Researcher: The target is a fimbrial protein from Escherichia, possibly just one domain of it, and the binder is a 64-residue minibinder.

Target sequence: MLSKKNAIIPTTGISEYAFWCIIELCSVRSDKVIKALYEYMVLKHSRNVSCNNNGVSNGYFGCCLAKVEHVIRIVEELLSHHNGAAKKEDLAVIEK

Starting binder: SLEEIKEEAIEKAKELRELMIEKGLSKKQAEKRKKFYSDMVRDAKSEEEVREWLKKIEEAIGLL

The two are predicted to dock like this:
């Protein structure tokens, strides 16, 4: 698969809408982790502050964040593939 | 009062949950979001902070 994406979805500074989409995809169960992830990803608090404020160990947060980052990369791959398919479709129209 | 605005915001979070379910989103996700906003409202220390959360809940409803 060819990667043509110009940007990587950041793990911090995302919108609330994007955050909740990601939480749905990741099936995060812990209320404390959800709050820590929100502080980190949406409010751009440091990892240490986000974990401390919500009683989440740094190691466990790291495991959860890695799962989130993996999902984000899959979404980026799907978007990149979709854009490539759209370009092929445009070329096919021209052939007529 | 602070308690009155908190009650209003929590009611709005419950409304968000019901609208999410009506739109076909999972009950688990609707409950997660309702609980998240409710917890943030309950922990808030000022009317200004509660009104900021109320606004976020209202914006979430508007995007459904």

What does the site look like?

Modeller: It is mostly helical. The target offers aromatic Y17, W20 and Y38, hydrophobic C21, I23, I34 and L43, and charged E16, E24, D31 and K35, with S15, V28 and R29 in loops. The binder meets it with helices 2 and 3. Every structure and outcome here is a computed prediction, not a measurement.

Researcher: What do Q29K, R33N and D39E do in the first round?

Modeller: They score far below the starting design. In helix 2, Q29 hydrogen-bonds to the backbone of target W20, R33 lies against that tryptophan, and D39 forms a salt bridge with target K35. The mutant has no reliable placement, and the blame can't be divided.

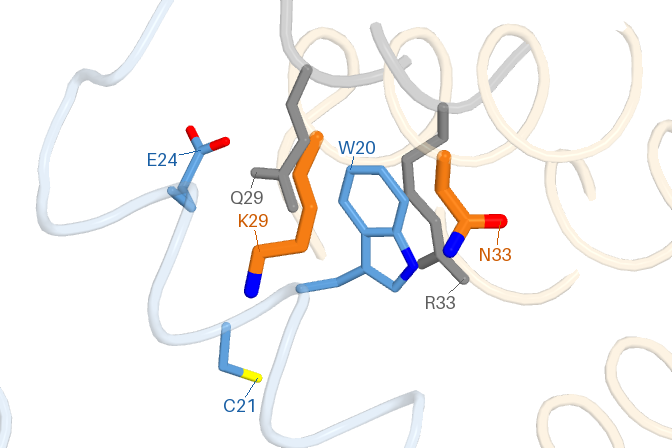
Q29K and R33N near target W20, C21 and E24, with old side chains gray, new ones orange and target residues blue. Only one of the repeated predictions is pictured each time, with dashes for its possible hydrogen bonds; the description keeps to bonds found in a majority of the models.

Researcher: And L25K, K55R and L63Q?

Modeller: Computed binding goes up, and this becomes the parent, the design that later mutations build on. Loop residue 25 gains a salt bridge with target E24. In helix 3, Q63 rests against target Y17, which the leucine only grazed, while residue 55 has no lasting contact either way. Both new contacts could plausibly help, but neither is isolated.

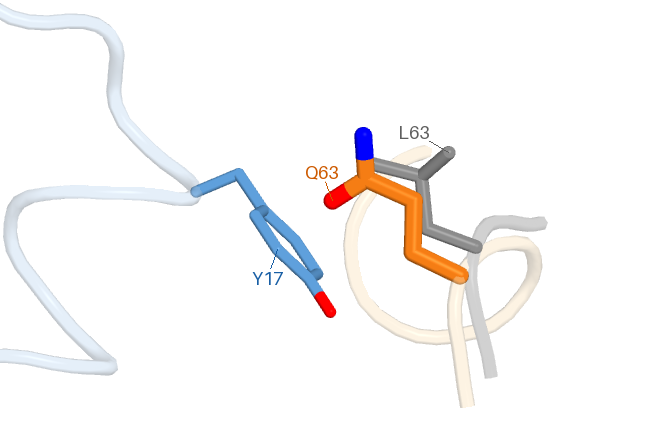
L63Q beside target Y17.

Researcher: How about F36H, Y37E and Q63N?

Modeller: That comes out far behind in the prediction, with no dependable binding mode. The parent's F36 nestles among target W20, K35 and Y38, Y37 skims E16 and W20, and Q63 meets Y17. A polar histidine in that largely hydrophobic patch, or a glutamate near acidic E16, could each be costly.

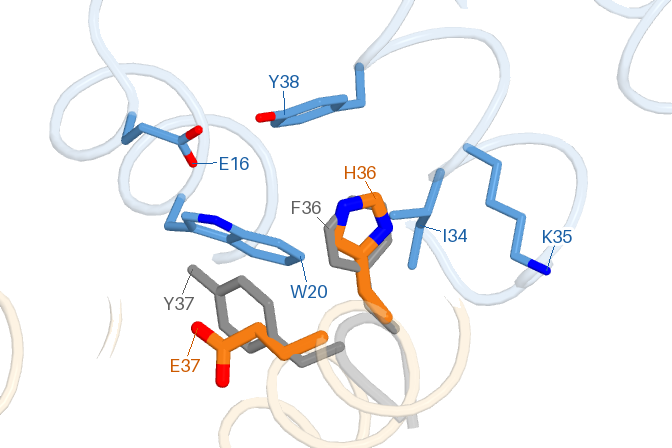
F36H and Y37E with target E16, W20, I34, K35 and Y38.

Researcher: What does K32H do alone?

Modeller: It scores level with the parent and isn't kept. In helix 2, K32 hydrogen-bonds to the backbone of target V28 and touches I34. Histidine retains I34, meets R29 and hydrogen-bonds to D31 instead, while binder K35 loses its salt bridge to D31. The trades seem to cancel.

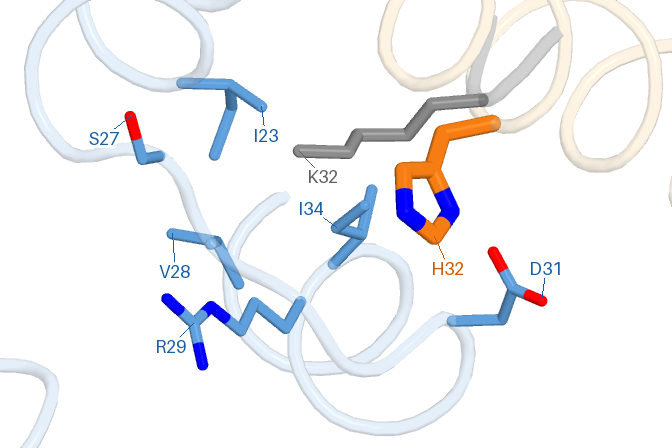
K32H among target V28, R29, D31 and I34.

Researcher: And F36L?

Modeller: Computed binding goes down. Leucine still reaches target W20, K35 and Y38, and adds I34. Around it, binder K35 and D39 lose their salt bridges, though D43 gains one with target K35. My inference is that the broad phenyl ring fills this spot better, even though leucine touches the same neighbours.

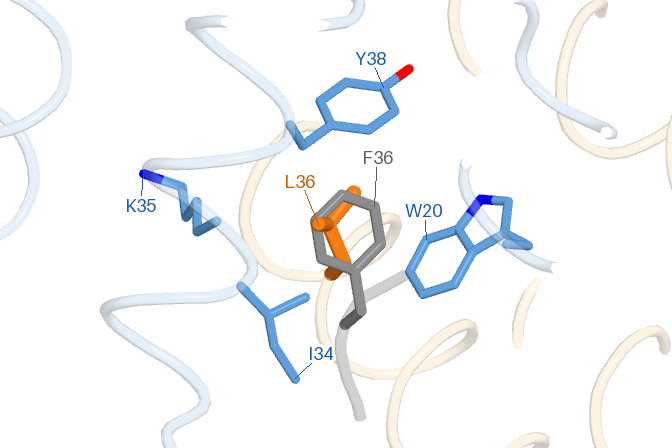
F36L with target W20, I34, K35 and Y38.

Researcher: What about K32Y?

Modeller: It scores below the parent. Tyrosine keeps the contact with target I34 but loses the hydrogen bond to V28's backbone, and binder K25 lets go of E24. Binder Q29 and M40 pick up contacts, apparently too little to compensate. Unlike histidine, tyrosine finds no polar partner of its own, which may explain the difference.

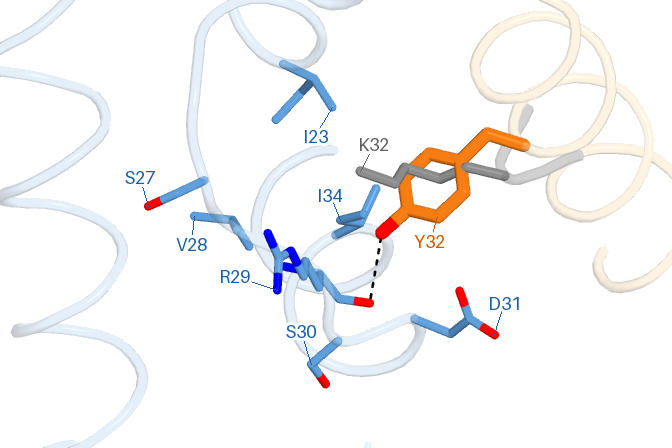
K32Y near target V28, R29, D31 and I34.

Researcher: How do K25M, R33K and D39Y fare?

Modeller: Computed binding drops sharply, and the binder's position becomes uncertain. The mutations remove the charges that paired with target E24 and K35, and change a side chain lying against W20. Losing those salt bridges is a possible cause, but none of the mutations is tested alone.

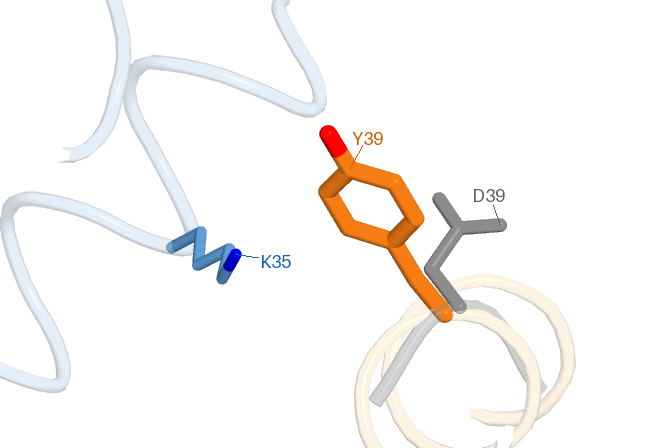
D39Y beside target K35.

Researcher: And K25M with Q29Y and Q63N?

Modeller: The prediction is essentially a tie, so the parent stays. Methionine gives up the salt bridge to target E24, and the shorter N63 scarcely reaches Y17. Meanwhile Y29 spreads across target I23, E24, S27 and V28 and hydrogen-bonds to V28's backbone, as binder K32 shifts to R29 and D31. The ring may offset the losses. Evidently neither K25M nor Q63N always wrecks the modelled complex.

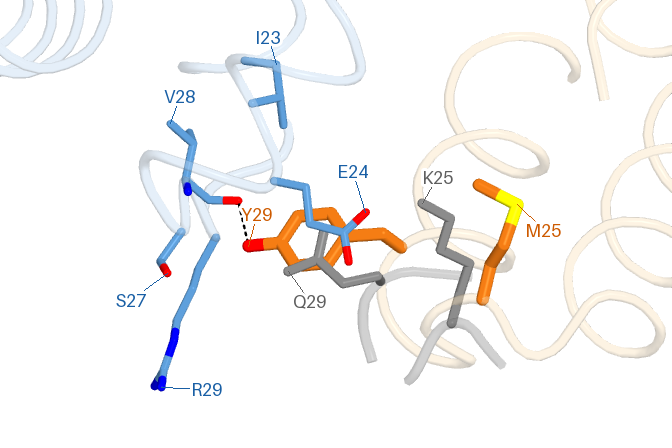
Q29Y and K25M with target I23, E24, S27, V28 and R29.

Researcher: What happens with K56E?

Modeller: It scores far below the parent. K56, in helix 3, lies against target E16 and forms a salt bridge with it. With glutamate there, the prediction finds no convincing arrangement. The likely reason is that attraction has become repulsion, and here a single mutation is responsible.

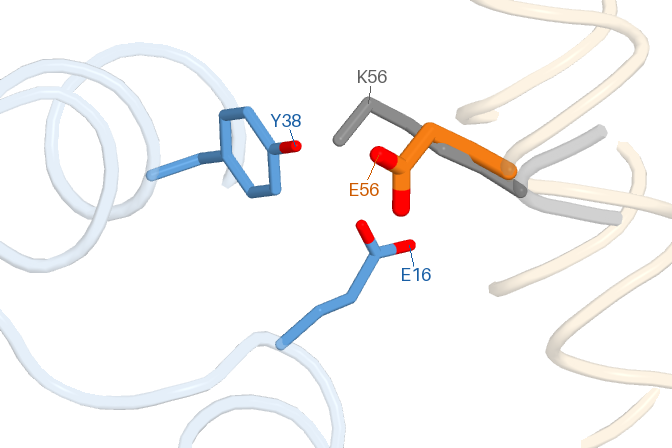
K56E with target E16 and Y38.

Researcher: And E7R?

Modeller: Computed binding hardly moves, and the mutation is left behind. Position 7 is in helix 1, where neither side chain holds a contact with the target. Binder M40 comes to touch target K35, without evident benefit.

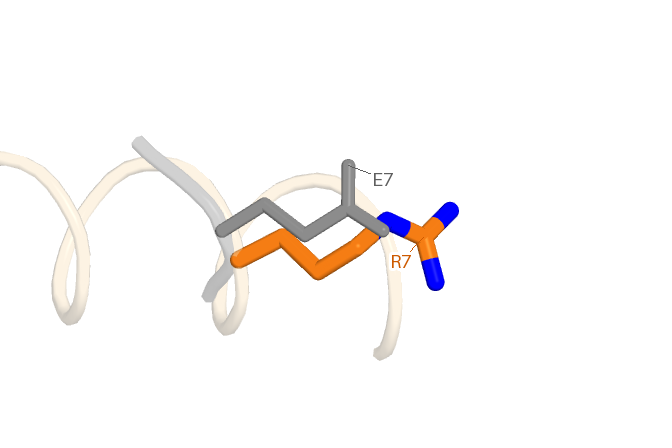
E7R, with no target residue near enough to draw.

Researcher: What does R33Q do?

Modeller: It comes out ahead in the prediction and becomes the parent. Glutamine lies against target W20, as arginine did. The gains are next door: binder Q29 hydrogen-bonds to W20's backbone and Y37 settles against the tryptophan, although K25 fits less closely to E24. Perhaps glutamine lets helix 2 seat better around W20.

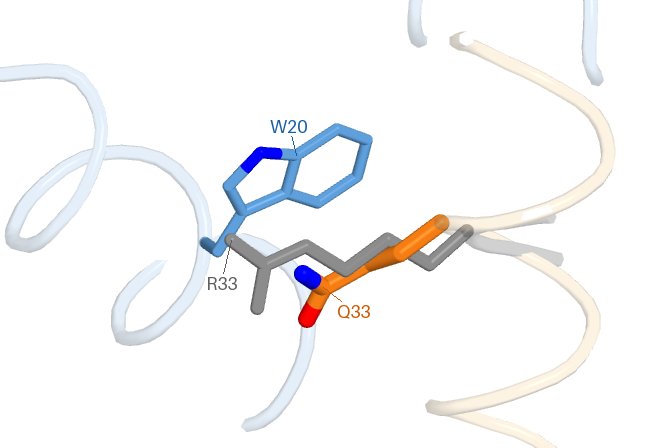
R33Q beside target W20.

Researcher: And M40S?

Modeller: This one scores below the parent. M40, in helix 2, has no persistent target contact, whereas serine hydrogen-bonds to target K35 and binder D39 loses its snug fit against that lysine. The contacts don't fully explain the result, though serine is generally poorer at supporting a helix.

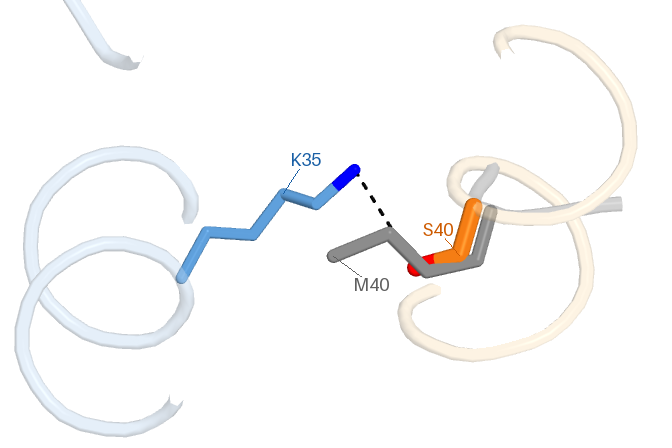
M40S beside target K35.

Researcher: What about K28D, Q29F and Q33P?

Modeller: Computed binding goes up, and all three carry forward. K28D removes a positive charge close to target R29. F29 trades a backbone hydrogen bond for a ring lying across target W20, C21 and E24, and P33 keeps touching W20. Binder Q63 gains hydrogen bonds to the backbones of E16 and Y17, while K32 leaves V28 and I34, and E59 ends up near like-charged E16. Less repulsion at R29 and more nonpolar cover for W20 are plausible reasons, but the credit is shared.

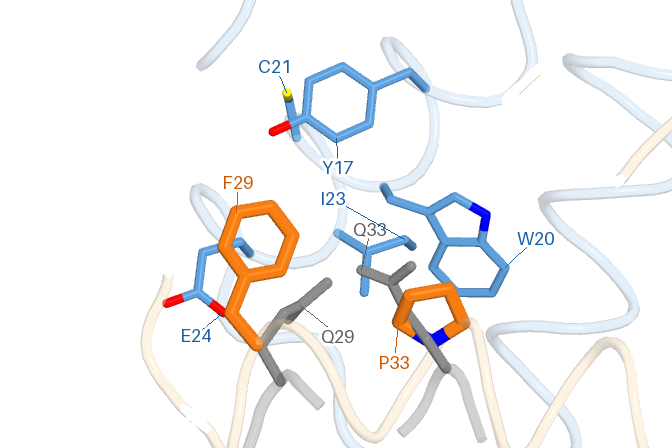
Q29F and Q33P with target Y17, W20, C21, I23 and E24.

Researcher: How do Y37I, W53Y and K56Y do?

Modeller: They come out far behind in the prediction, with no trustworthy docking. Isoleucine can't make Y37's hydrogen bonds to target E16 and W20, tyrosine shrinks the ring that W53 in helix 3 sets against Y38, and K56Y removes the charge paired with E16. That last loss echoes K56E, though any of them could contribute.

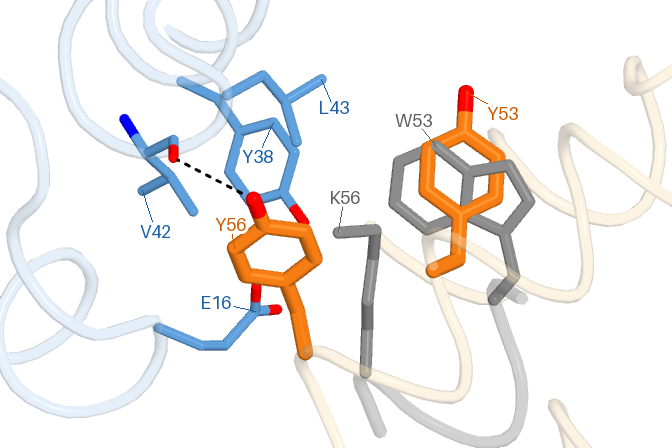
K56Y and W53Y with target E16, Y38, V42 and L43.

Researcher: And F29Y, P33S and E59K?

Modeller: The combination scores below the parent. Y29 leaves target W20 and C21 for I23, S27 and V28, much as tyrosine sat before, while S33 still touches W20. In helix 3, K59 replaces a like charge near target E16 and lies against it, but binder K56 loses its salt bridge there. That loss, or thinner cover on W20, may outweigh binder K25's new contacts with Y17.

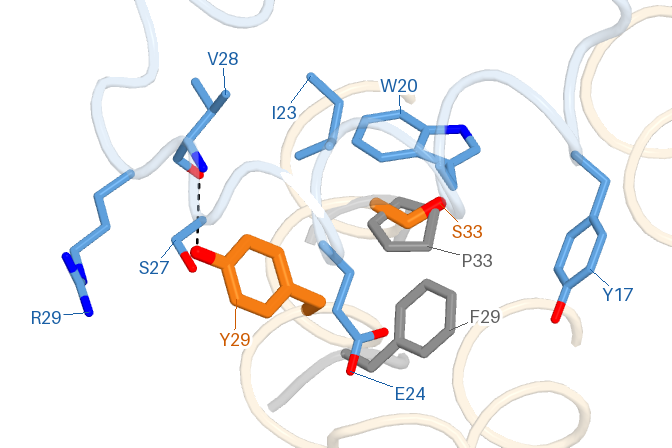
F29Y and P33S with target W20, I23, E24, S27 and V28.

Researcher: What does P33L do alone?

Modeller: Computed binding goes down. Leucine also touches target W20, but binder Y37 no longer lies against that ring, and F29 slips from C21 to I23. A restored salt bridge from binder K25 to E24 doesn't make up for it. Compact proline may leave its neighbours a better fit.

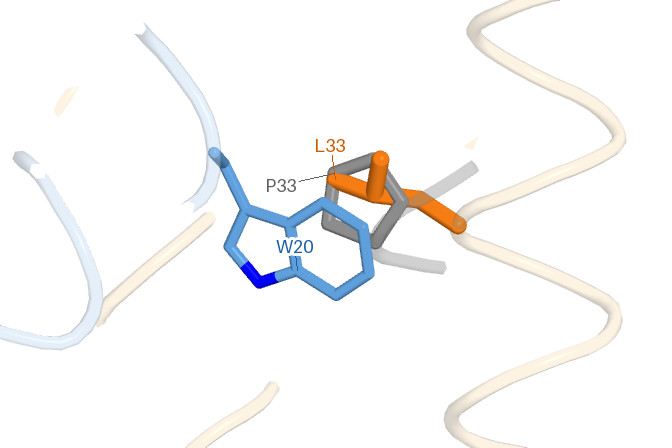
P33L beside target W20.

Researcher: And P33W, F36Y and A60L?

Modeller: That scores far below the parent, and no clear complex emerges. Each mutation adds bulk: at 33 against target W20, at 36 in the patch of W20, I34, K35 and Y38, and at 60 in helix 3, where alanine just brushes E16 and Y17. Crowding is a reasonable guess, without a single identifiable culprit.

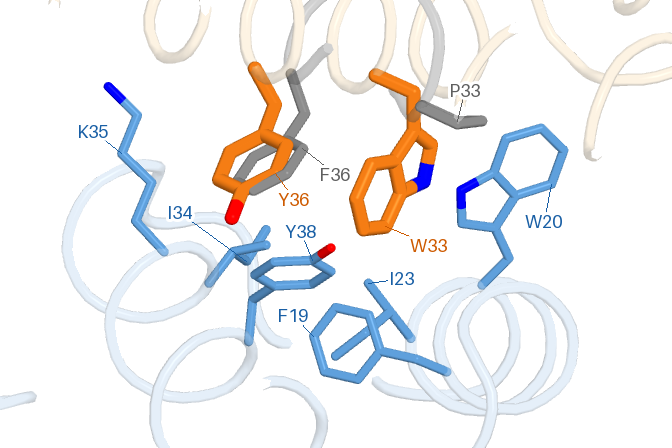
F36Y and P33W with target W20, I23, I34, K35 and Y38.

Researcher: Which design is best overall?

Modeller: The one carrying L25K, K28D, Q29F, R33P (by way of glutamine), K55R and L63Q. It scores far above the start, with a confidently predicted interface.

Final binder: SLEEIKEEAIEKAKELRELMIEKGKSKDFAEKPKKFYSDMVRDAKSEEEVREWLRKIEEAIGQL

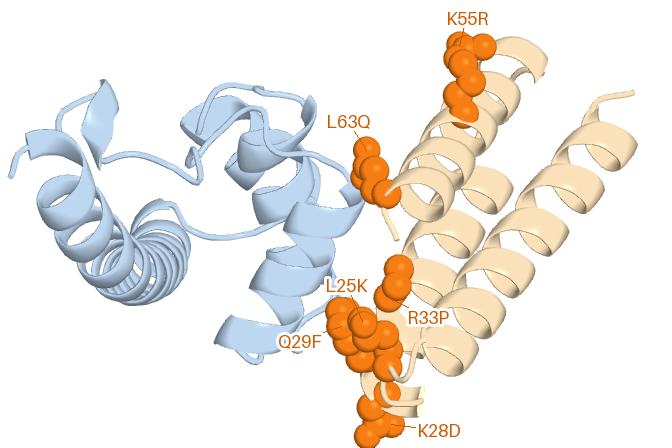
The final complex, with the target pale blue, the binder pale orange and side chains that differ from the start as orange spheres.

Researcher: So what does this target want from a binder?

Modeller: The predictions favor close cover around target W20: phenylalanine at binder 36, proline over leucine at 33, and the hydrogen-bonding Y37 alongside. They also favor keeping lysine at 56 opposite target E16. The best design adds F29 against W20 and C21, W53 against Y38, Q63 and L64 at Y17, and binder K35 paired with target D31, though none of these is tested alone.

Avoid an acid at 56, leucine at 36, tyrosine at 32 and serine at 40, and be wary of adding bulk at several places around W20 at once. A new contact isn't automatically a predicted gain, so check what its neighbours give up.